# Designing a two-helix minibinder against T02C1.1

The surface this binder covers on T02C1.1, an uncharacterized RING finger protein from Caenorhabditis elegans, is mostly helical. Leucines, isoleucines and valines lie there among glutamines, asparagines and charged side chains.

Target sequence: MRDEDFCCAVCLDFFVEPCIIECGHSYCRFCIESHLNINEKCPLCRAHTGNPIRNRQLESLTMSYVSSRNISTEYYERMKSYQKKLLLQNRALVIIWTELNKRPGHSTELCNLVRNVQDEELKSEIMWQVKQQVGVGLEHTGDLQEENVTIRLKNSSSQQ

Starting binder, 63 residues: MRRMSRDEFLEEARKIFDEVVEEYERRKAASGGSLSSRRLARAAYNRLLDRLGELLERYEESQ

Predicted structure:
Amino acid sequence: MRDEDFCCAVCLDFFVEPCIIECGHSYCRFCIESHLNINEKCPLCRAHTGNPIRNRQLESLTMSYVSSRNISTEYYERMKSYQKKLLLQNRALVIIWTELNKRPGHSTELCNLVRNVQDEELKSEIMWQVKQQVGVGLEHTGDLQEENVTIRLKNSSSQQ
Amino acid sequence: MRRMSRDEFLEEARKIFDEVVEEYERRKAASGGSLSSRRLARAAYNRLLDRLGELLERYEESQ
Repeated sequence: MRDEDFCCAVCLDFFVEPCIIECGHSYCRFCIESHLNINEKCPLCRAHTGNPIRNRQLESLTMSYVSSRNISTEYYERMKSYQKKLLLQNRALVIIWTELNKRPGHSTELCNLVRNVQDEELKSEIMWQVKQQVGVGLEHTGDLQEENVTIRLKNSSSQQ
Repeated sequence: MRRMSRDEFLEEARKIFDEVVEEYERRKAASGGSLSSRRLARAAYNRLLDRLGELLERYEESQ
């Protein structure tokens, strides 16, 4: 096995939280998410990306390979930095939505900001993204009310 | 050192929404195509998320 077998074609470094897209290619989560801000097509083959899905087996194989090369400390620091960025991004919209809207006597102004977006495509994207993040949390609570949504971190290895 | 009030936080969030929506609308108008509109919407969401995340961090740090 070679280093190249475990490297992301976008960052040219070992996979951190690799995601697989519809065409079968894999990239670090942050690499494919940053790429999607610019282009919907696979960086390698130009097929439509679809929604990226965690490639947990590739993640495990990469971690094993990195350990065999004695570079695990640098790999973990890079992984922690990306996980922190992802956590902050997920918290921003969901916490603002849920905390501020559930306080006694609190205005629903942030909910109204989303509802007042005029462009239907942008509004749909925001609502879809929020539902994906919140839907993961709802499975644990059994609560179906959107106003009672529990904030959950989308978790990989570091969560309980 | 300066504490951000709840009202200041909400006003900054409103400004962020307005700015991101305006930029999205300008890009959409310039693109002229429907497929680019979906890509632009995803990009606008990610931009919104970045800016709101930074605002939330400042708010929490000021408390």

Nothing here has been assayed: a model predicts every structure and every effect on binding. Each design adds mutations to the template, meaning the best binder so far. Residues belong to the binder unless marked as the target's.

## The two helices and their connecting loop

R14, on the first helix, rests against target L113, and L49, on the second, against target Q89 and L93, while loop residue L35 has no lasting contact. What do R14A, L35I and L49K do?

The design ranks higher and becomes the template. A14 sits against target E109 and L110, K49 keeps leucine's partners, and I35 stays free. F17 also reaches target L110, so the small alanine may let the first helix settle closer, though no mutation is tested alone.

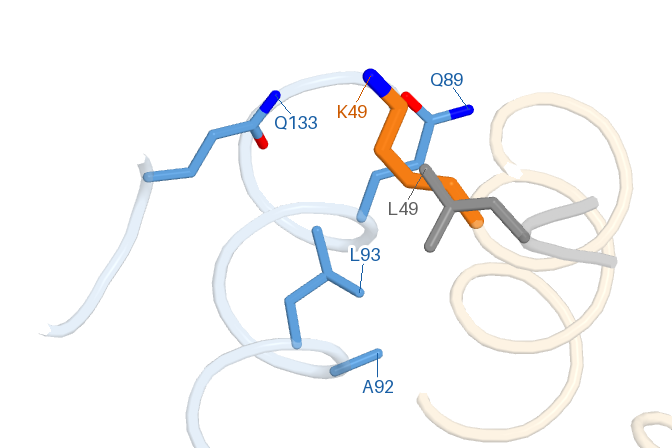
L49K beside target Q89, L93 and Q133, with the old side chain gray, the new one orange and target residues blue. Only one of the repeated predictions is pictured each time, with dashes for its possible hydrogen bonds; a bond that most other predictions lack is treated as absent in the text.

How do K15R, D18Q and R38K fare, given that K15 has no stable partner, D18 grazes target L113 and R38 grazes target E121?

By the model, this design is more likely to bind, and all three mutations carry forward. The new side chains are as peripheral as the old, so the contacts do not explain the gain.

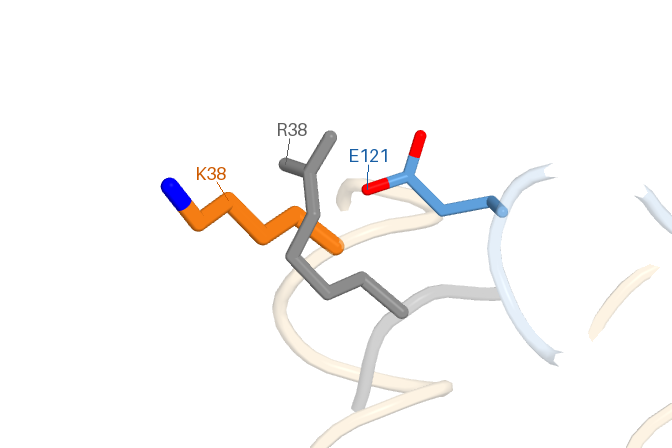
R38K near target E121.

## The middle of the second helix

Y45 lies against target L93 and Q129, R47 brushes target N37, and K49 meets target Q89 and L93 near the like-charged target R29. What follows from Y45F, R47S and K49L?

The set is predicted to be tolerated, ranking about level, and the template stays. F45 adds target I126, S47 loses touch, and L49 keeps the same packing. The salt bridge from R42 to target E125 disappears, so gains and losses may cancel.

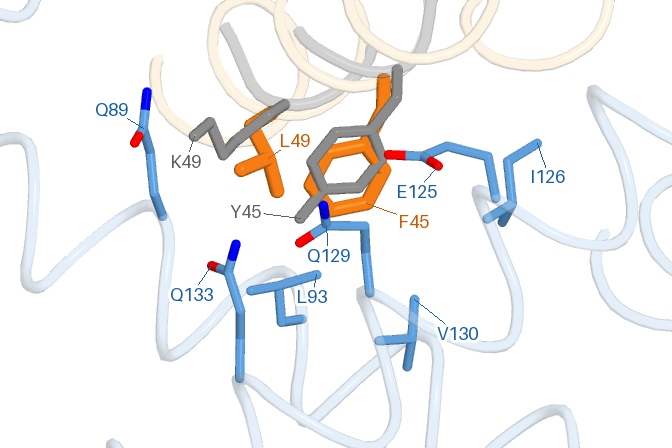
Y45F and K49L among target Q89, L93, I126 and Q129.

What about Y45N, G53I and Q63Y? Besides the ring on target L93 and Q129, they replace a glycine that skims target L88, Q89 and A92, and a free terminal residue.

This design ranks lower. N45 meets target E125 and I126 and hydrogen bonds to target Q129, but leaves target L93. I53 presses on target K85, L88 and Q89, and Y63 stays free. Either the lost ring or the added bulk at 53 could be responsible.

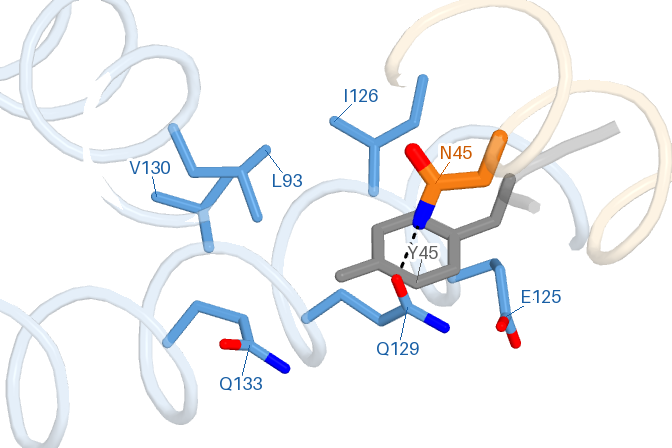
Y45N with target L93, E125, I126 and Q129.

Q18 only just reaches target L113, as R47 does target N37, while K49 lies along target Q89 and L93. How does the template respond to Q18D, R47S and K49L?

The combination is predicted to be damaging. D18 rests on target L113 and L49 keeps lysine's packing, but A14 leaves target L110 and R39 loses its salt bridge to target E40. R47S and K49L ranked level alongside Y45F, suggesting that phenylalanine offsets their cost, that Q18D has its own, or both.

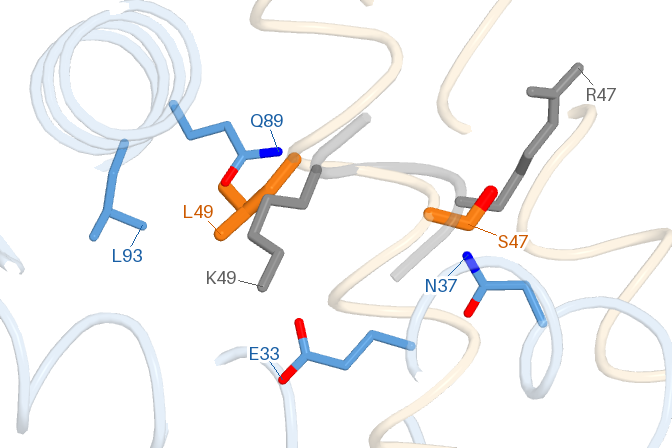
K49L and R47S near target N37, Q89 and L93.

D50 forms a salt bridge with target K85, Y45 covers target L93 and Q129, and R47 brushes target N37. Where do Y45F, R47T and D50Q place the design?

It ranks higher and is the new template. F45 contacts target L93, I126, Q129 and Q133, T47 remains marginal, and Q50 trades the salt bridge for hydrogen bonds to target S34 and N37. A ring without a hydroxyl plausibly suits this partly nonpolar patch, while glutamine's length lets its amide reach polar partners.

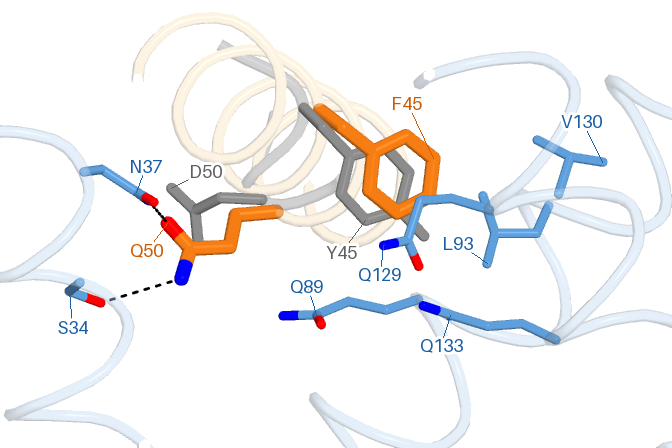
Y45F and D50Q with target S34, N37, L93, Q129 and Q133.

## Contacts along both helices

L56 spans target L88, R91, A92 and I95, whereas S5 and E12 hold nothing steadily. What is the effect of S5T, E12R and L56A?

The ranking hardly moves, and the template is kept. A56 retains only target L88, while T5 and R12 stay free. New salt bridges, from R6 to target E146 and R15 to target E109, may compensate for the lost packing.

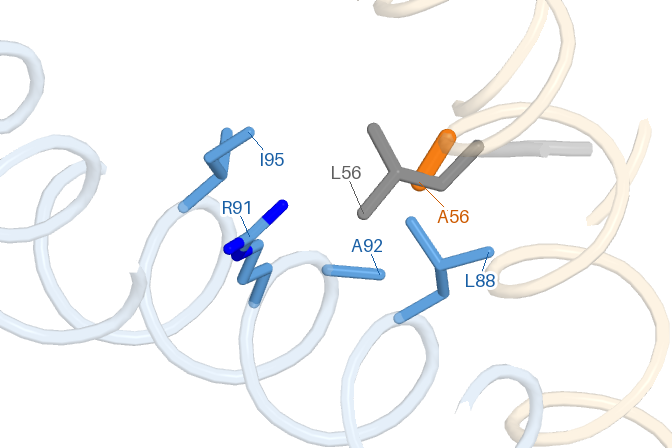
L56A facing target L88, R91, A92 and I95.

What happens with A14Y, F45T and E57D? In the template, A14 adjoins target E109 and L110, F45 reaches from target L93 to Q133, and E57 leans on target L88.

Binding becomes less likely, by the model. Y14 adds target L113 and D57 keeps its partner, but T45 touches target E125, I126 and Q129 while giving up target L93 and Q133. As with asparagine, a small polar residue may underfill this site, though tyrosine could also crowd position 14.

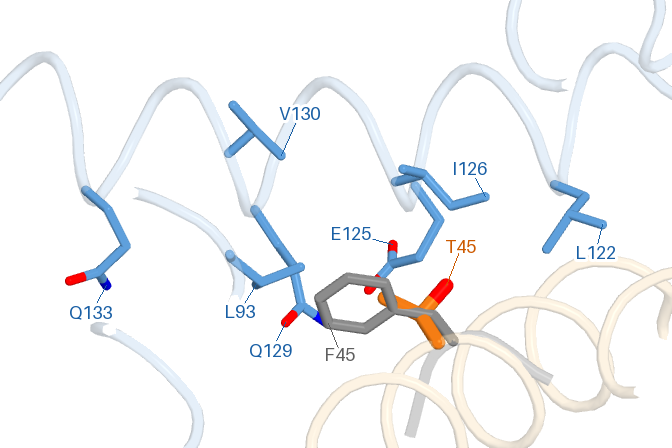
F45T among target L93, E125, I126, Q129 and Q133.

R6 touches target L144 close to the positive target K102, A14 meets target E109 and L110, and Q50 bonds to target S34 and N37. How do R6Y, A14R and Q50D compare?

They rank lower. Y6 hydrogen bonds to target E99, R14 lies on target E109 and L113, and D50 returns to target K85. That salt bridge may be a poor exchange for glutamine's hydrogen bonds.

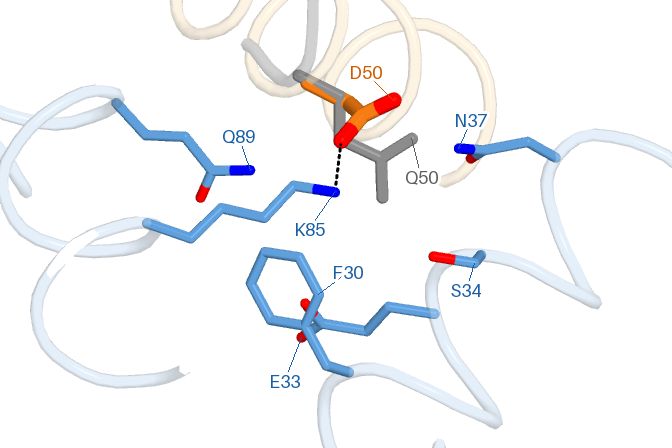
Q50D with target S34, N37 and K85.

What if R6E, K49L and Q50N come together? R6 neighbors target K102 and L144, Q50 holds target S34 and N37, and K49, lying on target Q89 and L93, now hydrogen bonds to target Q133.

These mutations are predicted to be damaging. E6 has no lasting contact, L49 packs but cannot make the hydrogen bond, and the shorter N50 bonds to target Q89 instead. The lost contacts seem to outweigh any relief of charge repulsion at 6.

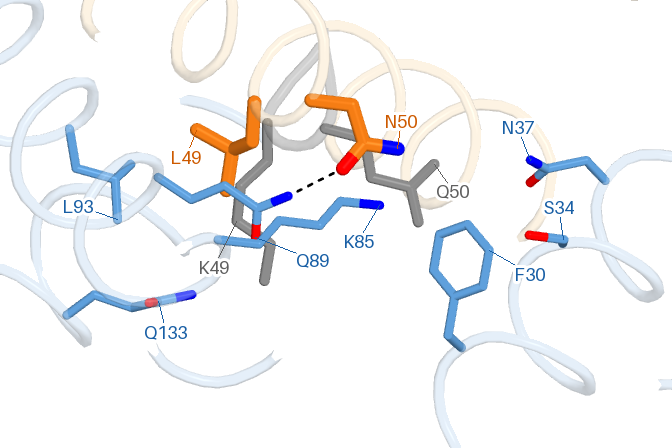
K49L and Q50N near target S34, N37, Q89 and Q133.

F17 nestles among target L110, L113, V114, V117 and I126, K38 grazes target E121, and L56 covers target L88, R91, A92 and I95. What comes of F17Y, K38R and L56I?

The design is far less likely to bind, by the model. Y17 and I56 keep the same neighbors, and R38 only skims target E121 and E125. One plausible cause is the cost of burying a hydroxyl among nonpolar side chains, although β-branched isoleucine may also suit the helix less well.

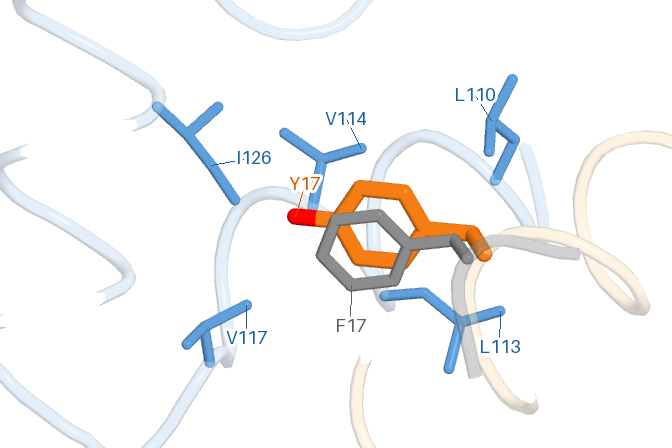
F17Y among target L110, L113, V114, V117 and I126.

With R6 by target K102 and L144, A14 on target E109 and L110, and T47 just reaching target N37, what do R6V, A14R and T47N change?

They are predicted to be tolerated, with no clear gain, so the template stands. V6 contacts target E99 and R103, R14 meets target L113 and forms a salt bridge with target E109, and N47 stays marginal. F17 loses target L110, a cost the new contacts may balance.

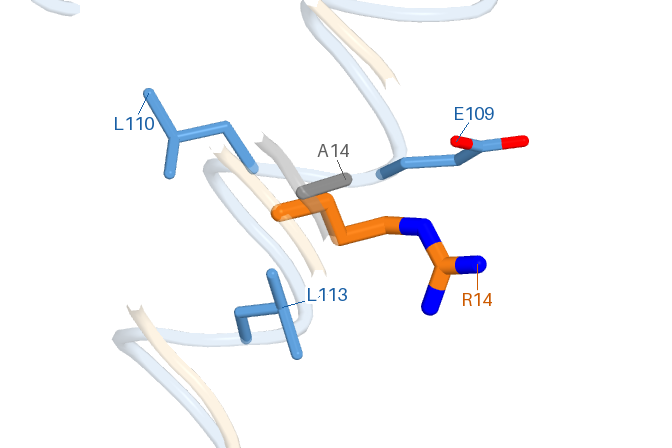
A14R beside target E109, L110 and L113.

How do R6Y, T47E and K49L rank? They replace the arginine on target L144, the threonine near target N37 and the lysine bonded to target Q133.

The design ranks slightly lower. Y6 hydrogen bonds to target E99, E47 finds no stable partner, and L49 keeps target Q89 and L93. Losing lysine's hydrogen bond may again contribute.

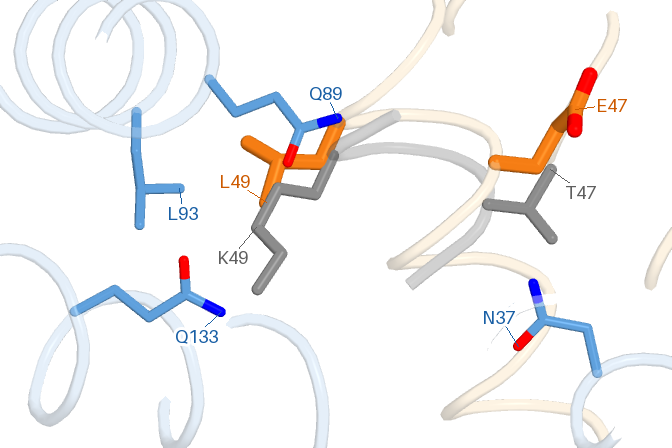
K49L and T47E with target N37, Q89, L93 and Q133.

R39 forms a salt bridge with target E40, F45 lies against target L93, I126, Q129 and Q133, and Y59 is unengaged. What results from R39N, F45H and Y59N?

The model makes this design less likely to bind. N39 hydrogen bonds to target E40, N59 stays free, and H45 retains only target Q129. Histidine's smaller, more polar ring appears a poor substitute, though the lost charge pair could matter too.

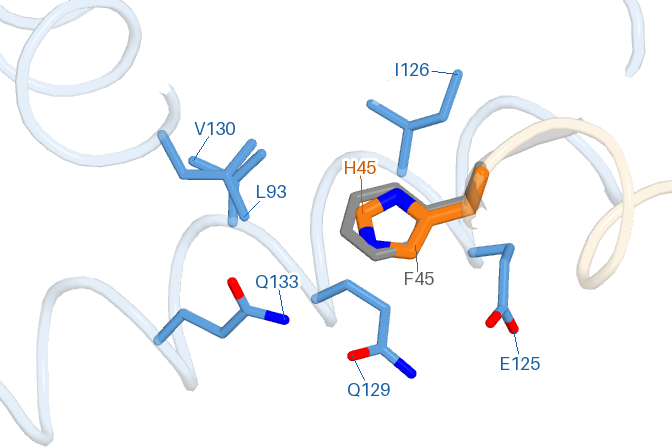
F45H with target L93, I126, Q129 and Q133.

## The first helix and its neighbors

A14 touches target E109 and L110, V21 rests on target L122, and N46 grazes target N37. What do A14V, V21L and N46H bring?

The design ranks far lower. V14 keeps alanine's partners, L21 moves to target L113 and V117, and H46 brushes target L36 and N37. F17 loses target L110. All three side chains grow, so crowding of a close fit is a reasonable inference.

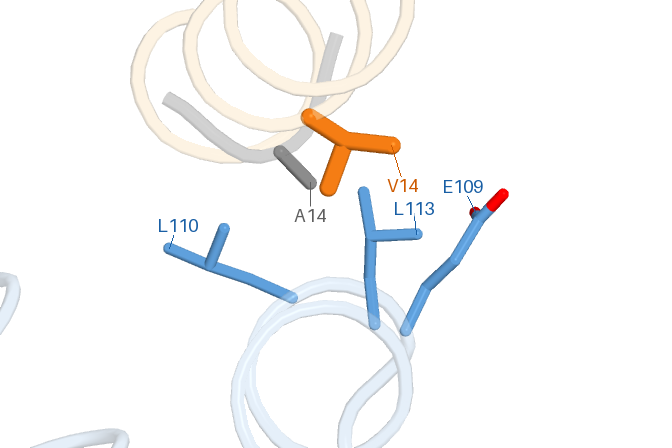
A14V near target E109, L110 and L113.

And A14F, K49M and Q63R? Here A14 starts on target E109 and L110, K49 on target Q89, L93 and Q133, and Q63 without a partner.

The set is predicted to be damaging. F14 shifts to target L113, F17 again loses target L110, M49 packs without bonding to target Q133, and R63 stays free. Bulk at 14 and the missing amino group at 49 are both possible causes.

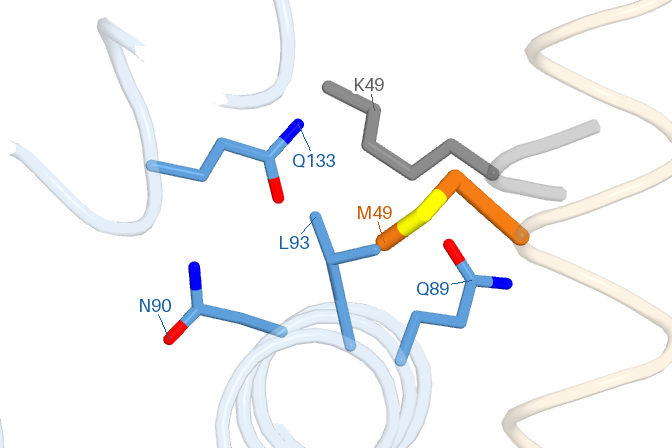
K49M beside target Q89, L93 and Q133.

F9 leans on target I95, Y24 lies over target D119 and L122 while hydrogen bonding to that aspartate, and E60 forms a salt bridge with target R91. How do F9I, Y24K and E60L fare?

Binding is much less likely, by the model, and the binder shifts on the target. I9 meets target I96 and L100, K24 forms a salt bridge with target D119 but leaves target L122, and L60 merely skims target L88. The original residues may together hold the helices in position.

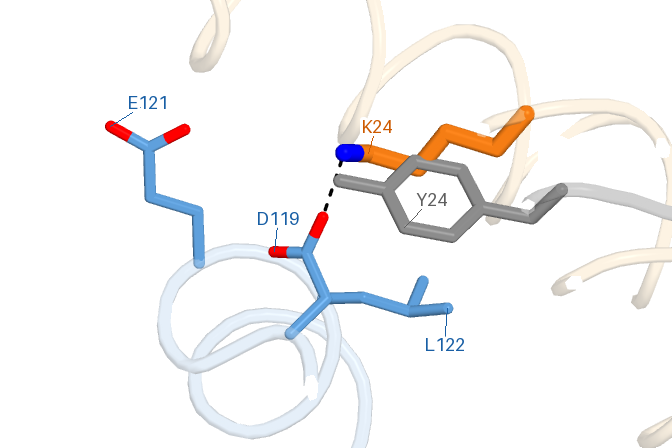
Y24K with target D119, E121 and L122.

## The whole interface

The best design is the template made by Y45F, R47T and D50Q, which also carries R14A, K15R, D18Q, L35I, R38K and L49K. It ranks far higher than the start, and its interface is predicted with moderate confidence.

Final binder: MRRMSRDEFLEEAARIFQEVVEEYERRKAASGGSISSKRLARAAFNTLKQRLGELLERYEESQ

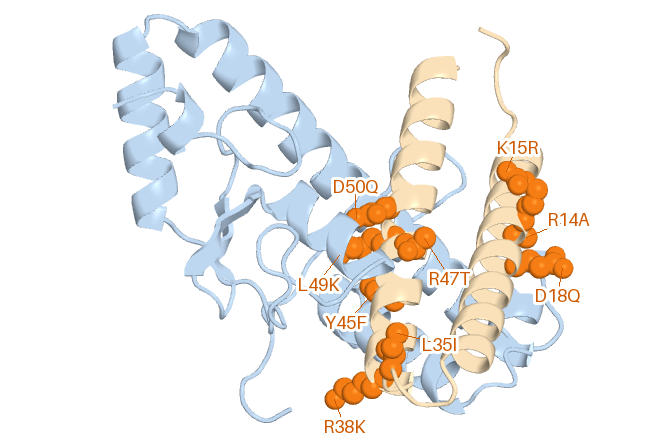
The final complex, with the target pale blue, the binder pale orange and side chains that differ from the start as orange spheres.

Because mutations always arrive in groups, preferences at single positions are inferences. The predictions favor phenylalanine at 17, in the nonpolar pocket around target L113 and V114, and at 45, against target L93 and I126. Designs with tyrosine at 17, or asparagine, threonine or histidine at 45, rank lower.

Around these rings, they favor side chains able to hydrogen bond: Y24 to target D119, K49 to target Q133, and Q50 to target S34 and N37. No design that puts leucine or methionine in place of K49, or shortens Q50, improves on its template. The best design also matches charges, pairing K28, R39, R42 and E60 with target D119, E40, E125 and R91 respectively.

On the first helix, the predictions favor compact A14 and V21. Arginine at 14 can be tolerated, perhaps by pairing with target E109, while position 56 can shrink to alanine in at least one setting. They weigh against branched or aromatic residues at 14, extra bulk at 21, and replacing F9, Y24 and E60 together.